Designing a minibinder for a Crocinitomicaceae imine deaminase

A leucine sits on a surface helix of the reactive intermediate/imine deaminase from a Crocinitomicaceae bacterium, a greasy side chain with alanines, acidic residues and lysines for neighbours. This protein is the target for a 67-residue minibinder.

Target sequence: MKSKINIPNAPVPVGPYSQAVNYNGLIIASGQIGINPKTGILSSNSLESELNQIFENIDALLLASKLKRENILKCSIFLKNMDDFNEVNEIYSRFFEEPYPSRETVEVSRLPKDANIEISFIAGK

Starting binder sequence: GSSSLSEENALTPEELREHVEYAKRLIRRARRDGLTIDQAMARASLMIAILEQHMPAEELDAELRSQ

Structure prediction before any mutation:
């Protein structure tokens, strides 16, 4: 049976979804945008600031699940503008070491809060 | 009886030590990137809030700053 994962100081779900769920050690997380949990404001001064905030949020979900970045199996990246792909890819690479998670990247018409980037992940060990 | 949700979220002493050390690595990386200790800890604030559920806040603060 799946169990719900909640973390303190992360953005609270505003709809019928969980921040993440655990099923037999497999963590399936909702997409994260670069909302600063203390201010509720999107960190969008640069793609780097936005990604740093996204990975802070991801790290909190991982810790709540007793996992670390090396336990990420797959990331799904949603971009508002595919022209950002090379810059996003450069910054993203700094968050991981080999072996890298599997990944997909797609362009979308719009993201919540008019974010430029959203990332969801699957993790486990 | 029903399982306790606090038991499912509890960190063993070994798990707690592992994640404190992980937080220290993230802070060291931020410091090498030019952030002050206060800035580095602010970037880890969500992780710190979770860890404070398992150990005294002043002890965690001292350990994270002592590197």
């Amino acid at each position: 049976m799946k169990s719900k994962i909640n973390i303190p100081n992360a953005p609270v779900p505003v709809g019928p979804y969980s921040q993440a769920v655990n099923y037999n050690g497999l963590i399936i997380a909702s997409g994260q945008i670069g909302i600063n949990p203390k201010t509720g404001i999107l960190s969008s001064n640069s793609l780097e600031s936005e990604l740093n905030q996204i990975f802070e949020n991801i790290d909190a979900l991982l810790l709540a699940s007793k996992l670390k970045r090396e336990n990420i199996l797959k990331c799904s990246i949603f971009l508002k503008n595919m022209d950002d792909f090379n810059e996003v890819n450069e910054i993203y690479s700094r968050f991981f070491e080999e072996p890298y998670p599997s990944r997909e990247t797609v362009e979308v018409s719009r993201l919540p809060k008019d974010a430029n980037i959203e990332i969801s992940f699957i993790a486990g060990k | 009886g029903s399982s306790s949700l606090s038991e499912e979220n509890a960190l063993t002493p070994e798990e707690l030590r592992e994640h404190v050390e992980y937080a220290k690595r993230l802070i060291r990386r931020a410091r090498r990137d030019g952030l002050t200790i206060d800035q580095a800890m602010a970037r880890a604030s969500l992780m710190i809030a979770i860890l404070e559920q398992h150990m005294p806040a002043e002890e965690l603060d001292a350990e994270l700053r002592s590197q």

Every structure here is predicted, and every verdict on binding is computed from those structures rather than measured. Each variant makes one substitution in the template, meaning the best design so far, and is compared with it.

1. Is the variant with isoleucine in place of Leu51, in the binder's second helix, a poorer binder than the starting template? Prediction: Yes, a poorer binder. Neither design settles into a reliable position on the target, so contacts cannot explain the difference. Leu51 stays.

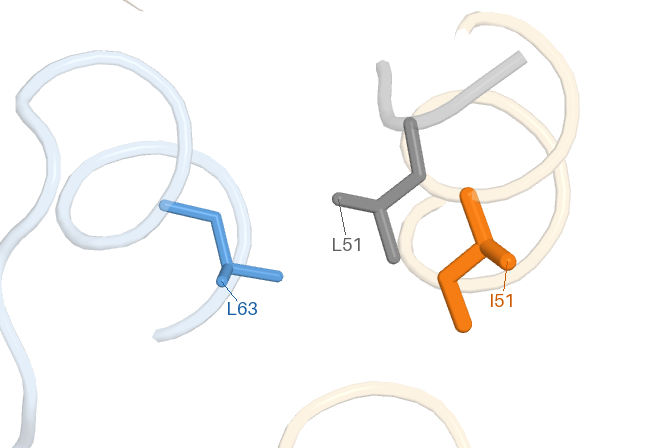
Isoleucine in place of Leu51 near target Leu63, with the old side chain gray, the new one orange and target residues blue. In every panel, a dashed line is a polar contact in that particular model; the text counts only contacts that most of the models share.

2. With phenylalanine in place of Leu11, in a binder loop, which way does binding move, if at all? Prediction: Sharply upward. The previously uncertain complex becomes well defined, with Phe11 resting against target Leu63 and Lys66. The larger ring probably covers the leucine and the lysine's hydrocarbon stem more fully. This variant becomes the template.

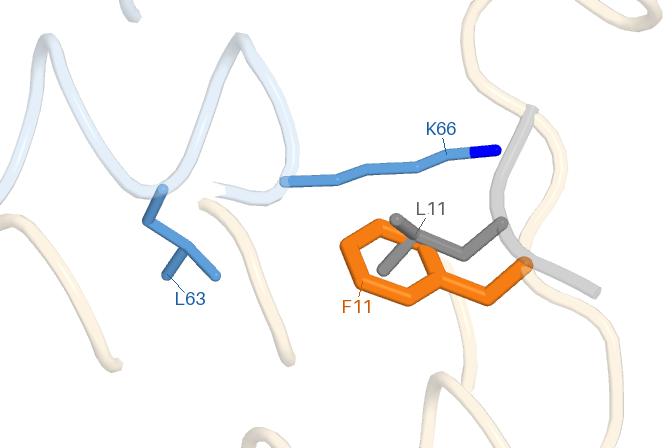
Phenylalanine in place of Leu11, with target Leu63 and Lys66.

3. Is phenylalanine in place of Tyr22, in the binder's first helix, beneficial, detrimental or neutral? Prediction: Detrimental. Tyr22 lies against target Lys68 and hydrogen-bonds to the backbone of Arg69. Phenylalanine, lacking the hydroxyl, instead packs against target Asp59 and Arg69. Binder Glu18 and His19 lose contacts with target Lys68 and Lys66 respectively, while new contacts form elsewhere and binder Asp33 nears the like-charged target Glu48. The hydroxyl may therefore keep the binder aligned. Tyr22 stays.

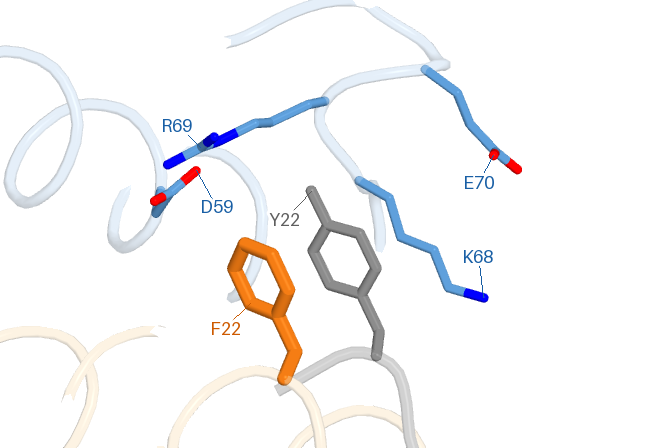
Phenylalanine in place of Tyr22, with target Asp59, Lys68, Arg69 and Glu70.

4. Does lysine in place of Leu26, in the first helix, make a poorer binder than the template? Prediction: Yes, a far poorer one. Leu26 only grazes target Asp59 and Arg69, yet with lysine the binder can no longer be placed reliably. Repulsion from Arg69 may outweigh any attraction to Asp59. Leu26 is kept.

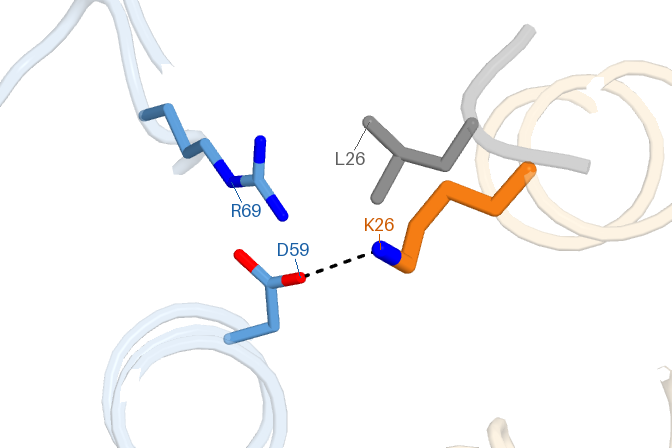
Lysine in place of Leu26, with target Asp59 and Arg69.

5. For phenylalanine in place of His19, in the first helix, what is the direction of any change in binding? Prediction: Upward, binding improves. His19 touches target Leu63, Lys66 and Lys68 and hydrogen-bonds to the Lys66 backbone. Phenylalanine gives up that bond but keeps those neighbours and adds target Leu67, suggesting that nonpolar coverage is worth more here. Phe19 joins Phe11 in the template.

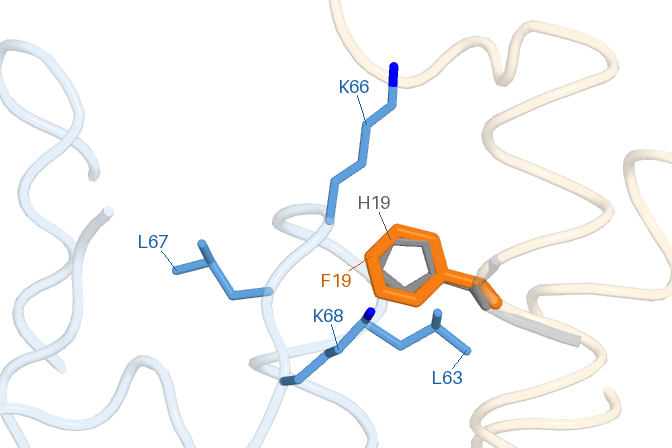
Phenylalanine in place of His19, with target Leu63, Lys66, Leu67 and Lys68.

6. Which label fits methionine in place of Ile50, in the second helix: beneficial, detrimental or neutral? Prediction: Neutral. Both side chains meet target Pro8, Ala60, Leu63 and Ala64, a nonpolar patch that seems to accept either shape. Binder Arg43 gains a hydrogen bond to target Asn52, without evident benefit. The template keeps Ile50.

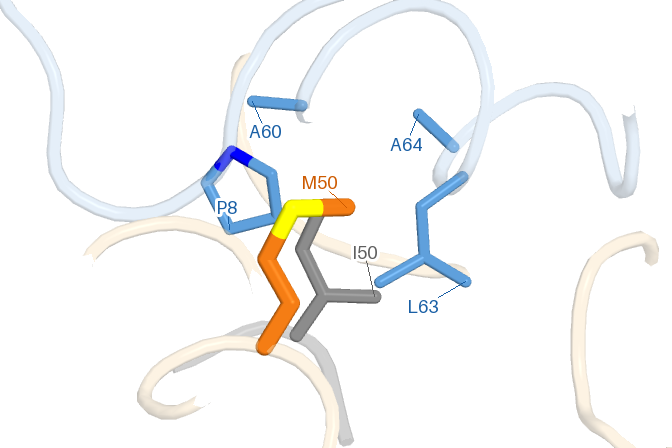
Methionine in place of Ile50, with target Pro8, Ala60, Leu63 and Ala64.

7. Is the variant with tryptophan in place of Tyr22 a poorer binder than the template? Prediction: Yes, much poorer. Tyrosine's contacts with target Lys68 and the Arg69 backbone give way to an uncertain complex. Tryptophan can also donate a hydrogen bond, but its bulkier ring presumably cannot present the donor in the same place. Tyr22 stays.

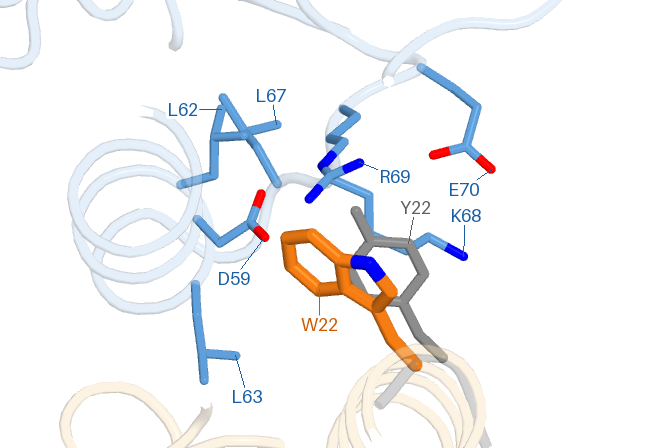
Tryptophan in place of Tyr22, with target residues including Asp59, Leu63, Lys68 and Arg69.

8. With isoleucine in place of Leu46, in the second helix, which way does binding move, if at all? Prediction: Steeply downward. Leu46 fits against target Pro37, Lys38 and Ala60. Isoleucine trades Lys38 for target Asn9 and Glu56, and binder Ile50 parts from target Pro8. Binder Arg43 bonds to target Asn52 and binder Arg29 leaves the like-charged target Arg69, but neither compensates. Branching closer to the backbone may change how the helix sits. Leu46 stays.

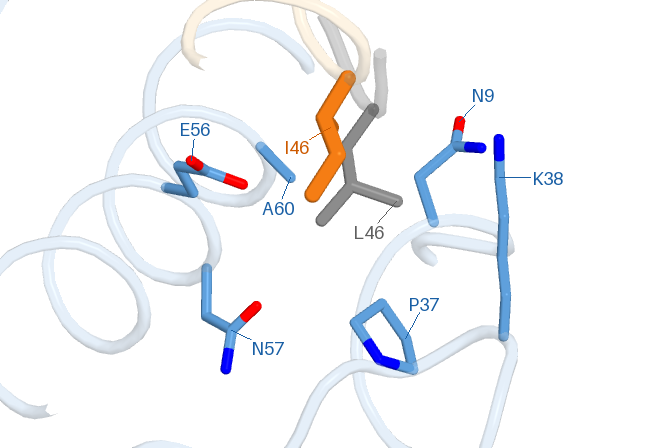
Isoleucine in place of Leu46, with target Asn9, Pro37, Lys38, Glu56, Asn57 and Ala60.

9. Is alanine in place of Leu46 beneficial, detrimental or neutral? Prediction: Strongly detrimental. Alanine touches only target Glu56, abandoning Pro37, Lys38 and Ala60, and binder Ile50 again loses target Pro8. A new hydrogen bond from binder Ser45 to Glu56 does not repair the damage. Since alanine suits helices well, lost packing is the likelier cause. The template is unchanged.

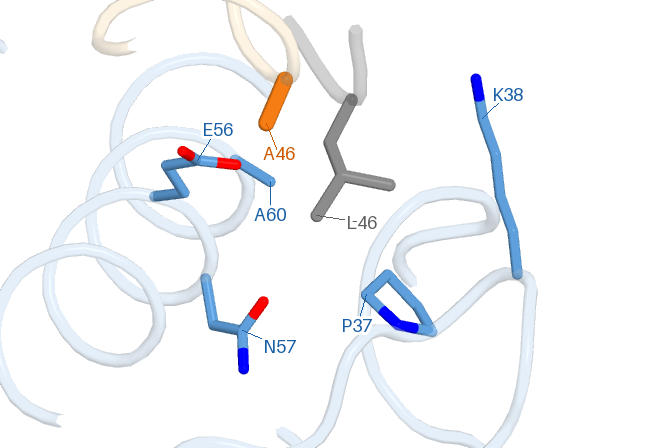
Alanine in place of Leu46, with target Pro37, Lys38, Glu56, Asn57 and Ala60.

10. Does proline in place of Leu46 make a poorer binder than the template? Prediction: Yes, by a wide margin. Proline also exchanges leucine's partners for target Glu56 alone, while binder Met47 loses target Asp59 and binder Ile50 loses target Pro8. Proline may strain the helix, but the shared problem of all three replacements appears to be the loss of leucine's shape and reach. Leu46 is kept.

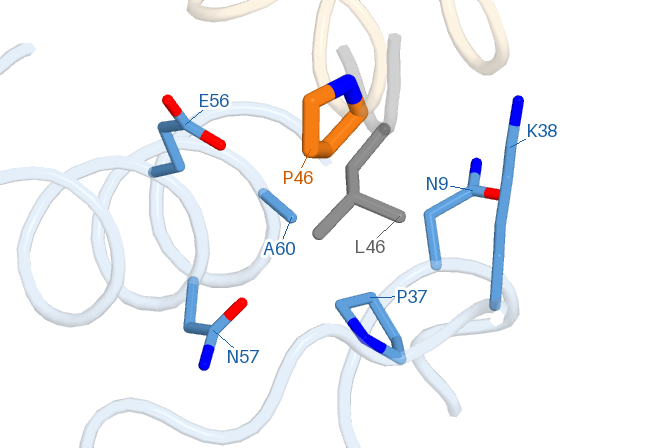
Proline in place of Leu46, with target Asn9, Pro37, Lys38, Glu56, Asn57 and Ala60.

11. For glutamine in place of Phe19, what is the direction of any change in binding? Prediction: Downward, binding deteriorates greatly. Glutamine keeps target Leu63 and Lys66 and restores the backbone hydrogen bond that histidine makes, but loses Leu67 and Lys68. Binder Phe11, Leu26 and Arg43 also lose their packing against target Leu63, Arg69 and Asn52 respectively. The order of phenylalanine, then histidine, then glutamine suggests that a broad nonpolar ring matters more than that bond. Phe19 stays.

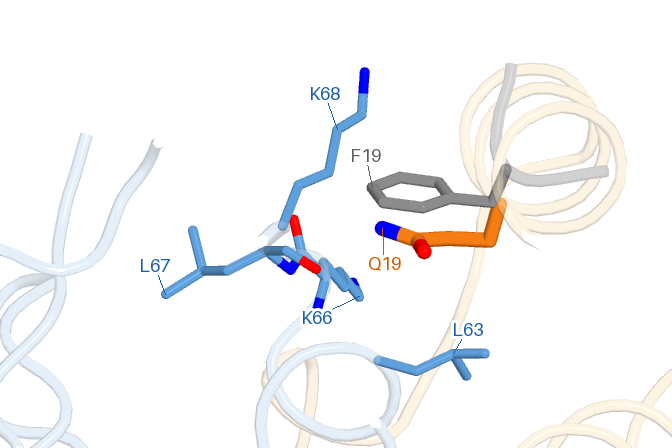
Glutamine in place of Phe19, with target Leu63, Lys66, Leu67 and Lys68.

12. Which label fits arginine in place of Met47, in the second helix: beneficial, detrimental or neutral? Prediction: Severely detrimental. Met47 lies against target Asp59 and Leu63. Although arginine could in principle pair with the aspartate, the variant has no dependable docking arrangement. Burying a long, charged side chain beside Leu63 may cost too much. Met47 stays.

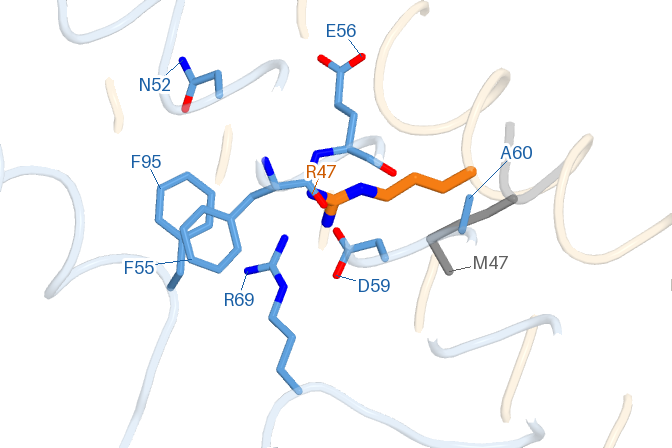
Arginine in place of Met47, overlaid on the template's pose, with target residues including Glu56, Asp59, Ala60 and Arg69.

13. Is the variant with aspartate in place of Arg43, in the second helix, a poorer binder than the template? Prediction: Yes, far poorer. Arg43 packs against target Asn52 and Glu56 and forms a salt bridge with the latter. Aspartate puts a negative charge beside that glutamate, probably turning attraction into repulsion, and binder Ile50 comes away from target Pro8. Arg43 is kept.

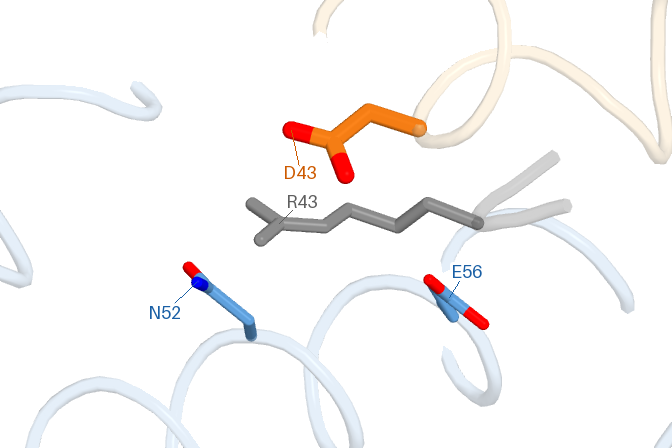
Aspartate in place of Arg43, with target Asn52 and Glu56.

14. With aspartate in place of Tyr22, which way does binding move, if at all? Prediction: Sharply downward. An acid might seem suited to target Lys68 and Arg69, but the binder's placement becomes uncertain. Aspartate is probably too short to reproduce tyrosine's packing and backbone hydrogen bond. Taken with phenylalanine and tryptophan, this suggests that both ring size and hydroxyl matter. Tyr22 stays.

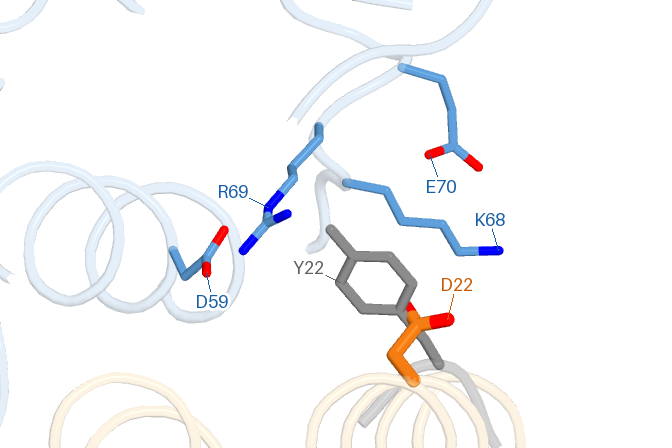
Aspartate in place of Tyr22, overlaid on the template's pose, with target Asp59, Lys68, Arg69 and Glu70.

15. Is glutamine in place of Asp33, in the first helix, beneficial, detrimental or neutral? Prediction: Beneficial. Asp33 has no consistent target partner, whereas the longer glutamine hydrogen-bonds to the backbone of target Arg94. Binder Arg29 also gains hydrogen bonds to the backbones of target Phe95 and Phe96, and packs against Phe96. An amide can donate to a backbone carbonyl as a carboxylate cannot, and removing the charge may free Arg29 to face the target. Gln33 enters the template.

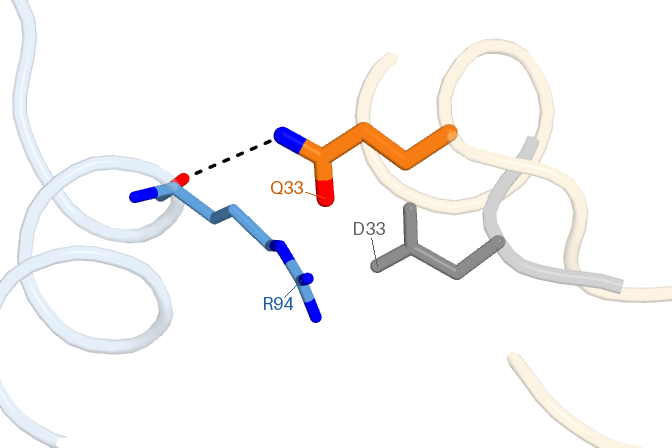
Glutamine in place of Asp33, with target Arg94.

16. Does tyrosine in place of Asn9, in a binder loop, make a poorer binder than the template? Prediction: No, a roughly equivalent one. Binder Asn9 just brushes target Ala64 and Lys66, while tyrosine reaches the backbone of target Lys4 with a hydrogen bond. Such a peripheral bond may do little more than replace one to water. The template keeps Asn9.

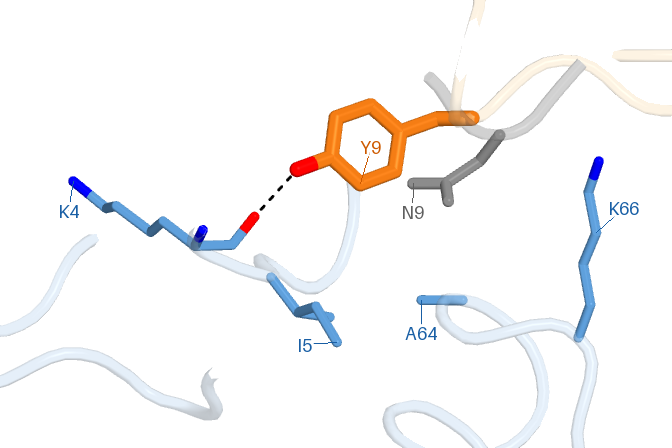
Tyrosine in place of binder Asn9, with target Lys4, Ile5, Ala64 and Lys66.

The best design overall carries phenylalanine in place of Leu11, phenylalanine in place of His19 and glutamine in place of Asp33. It is predicted to bind far better than the starting design, and its interface is modelled with confidence.

Final binder sequence: GSSSLSEENAFTPEELREFVEYAKRLIRRARRQGLTIDQAMARASLMIAILEQHMPAEELDAELRSQ

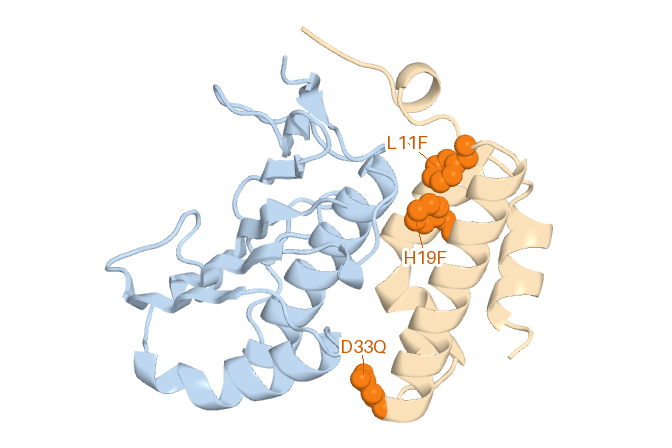
The whole final complex, with the target pale blue, the binder pale orange and the side chains that differ from the start as orange spheres.

The predictions favor a binder that surrounds target Leu63 with nonpolar side chains. Phenylalanines at binder positions 11 and 19 cover it and target Lys66, with Phe19 extending to target Leu67 and Lys68, while binder Met47, Ile50 and Leu51 close in from the second helix. Position 50 accepts methionine too, but position 46 favors leucine over every alternative tried, apparently for its fit between target Pro37, Lys38 and Ala60.

Around this core, the predictions favor well-placed polar groups: tyrosine at binder position 22 for the target's Arg69 backbone, arginine at 43 beside target Asn52 and Glu56, and arginine at 29 with glutamine at 33 for the target backbone from Arg94 to Phe96. Binder Glu15, Glu18 and Arg29 form modelled salt bridges with target Lys66, Lys68 and Glu97 respectively, though no variant tests these directly. The substitutions to avoid are those that put positive charge at 26 or 47, negative charge at 43 or a polar side chain at 19, and those that alter the shape of Tyr22 or Leu46, however conservative they look.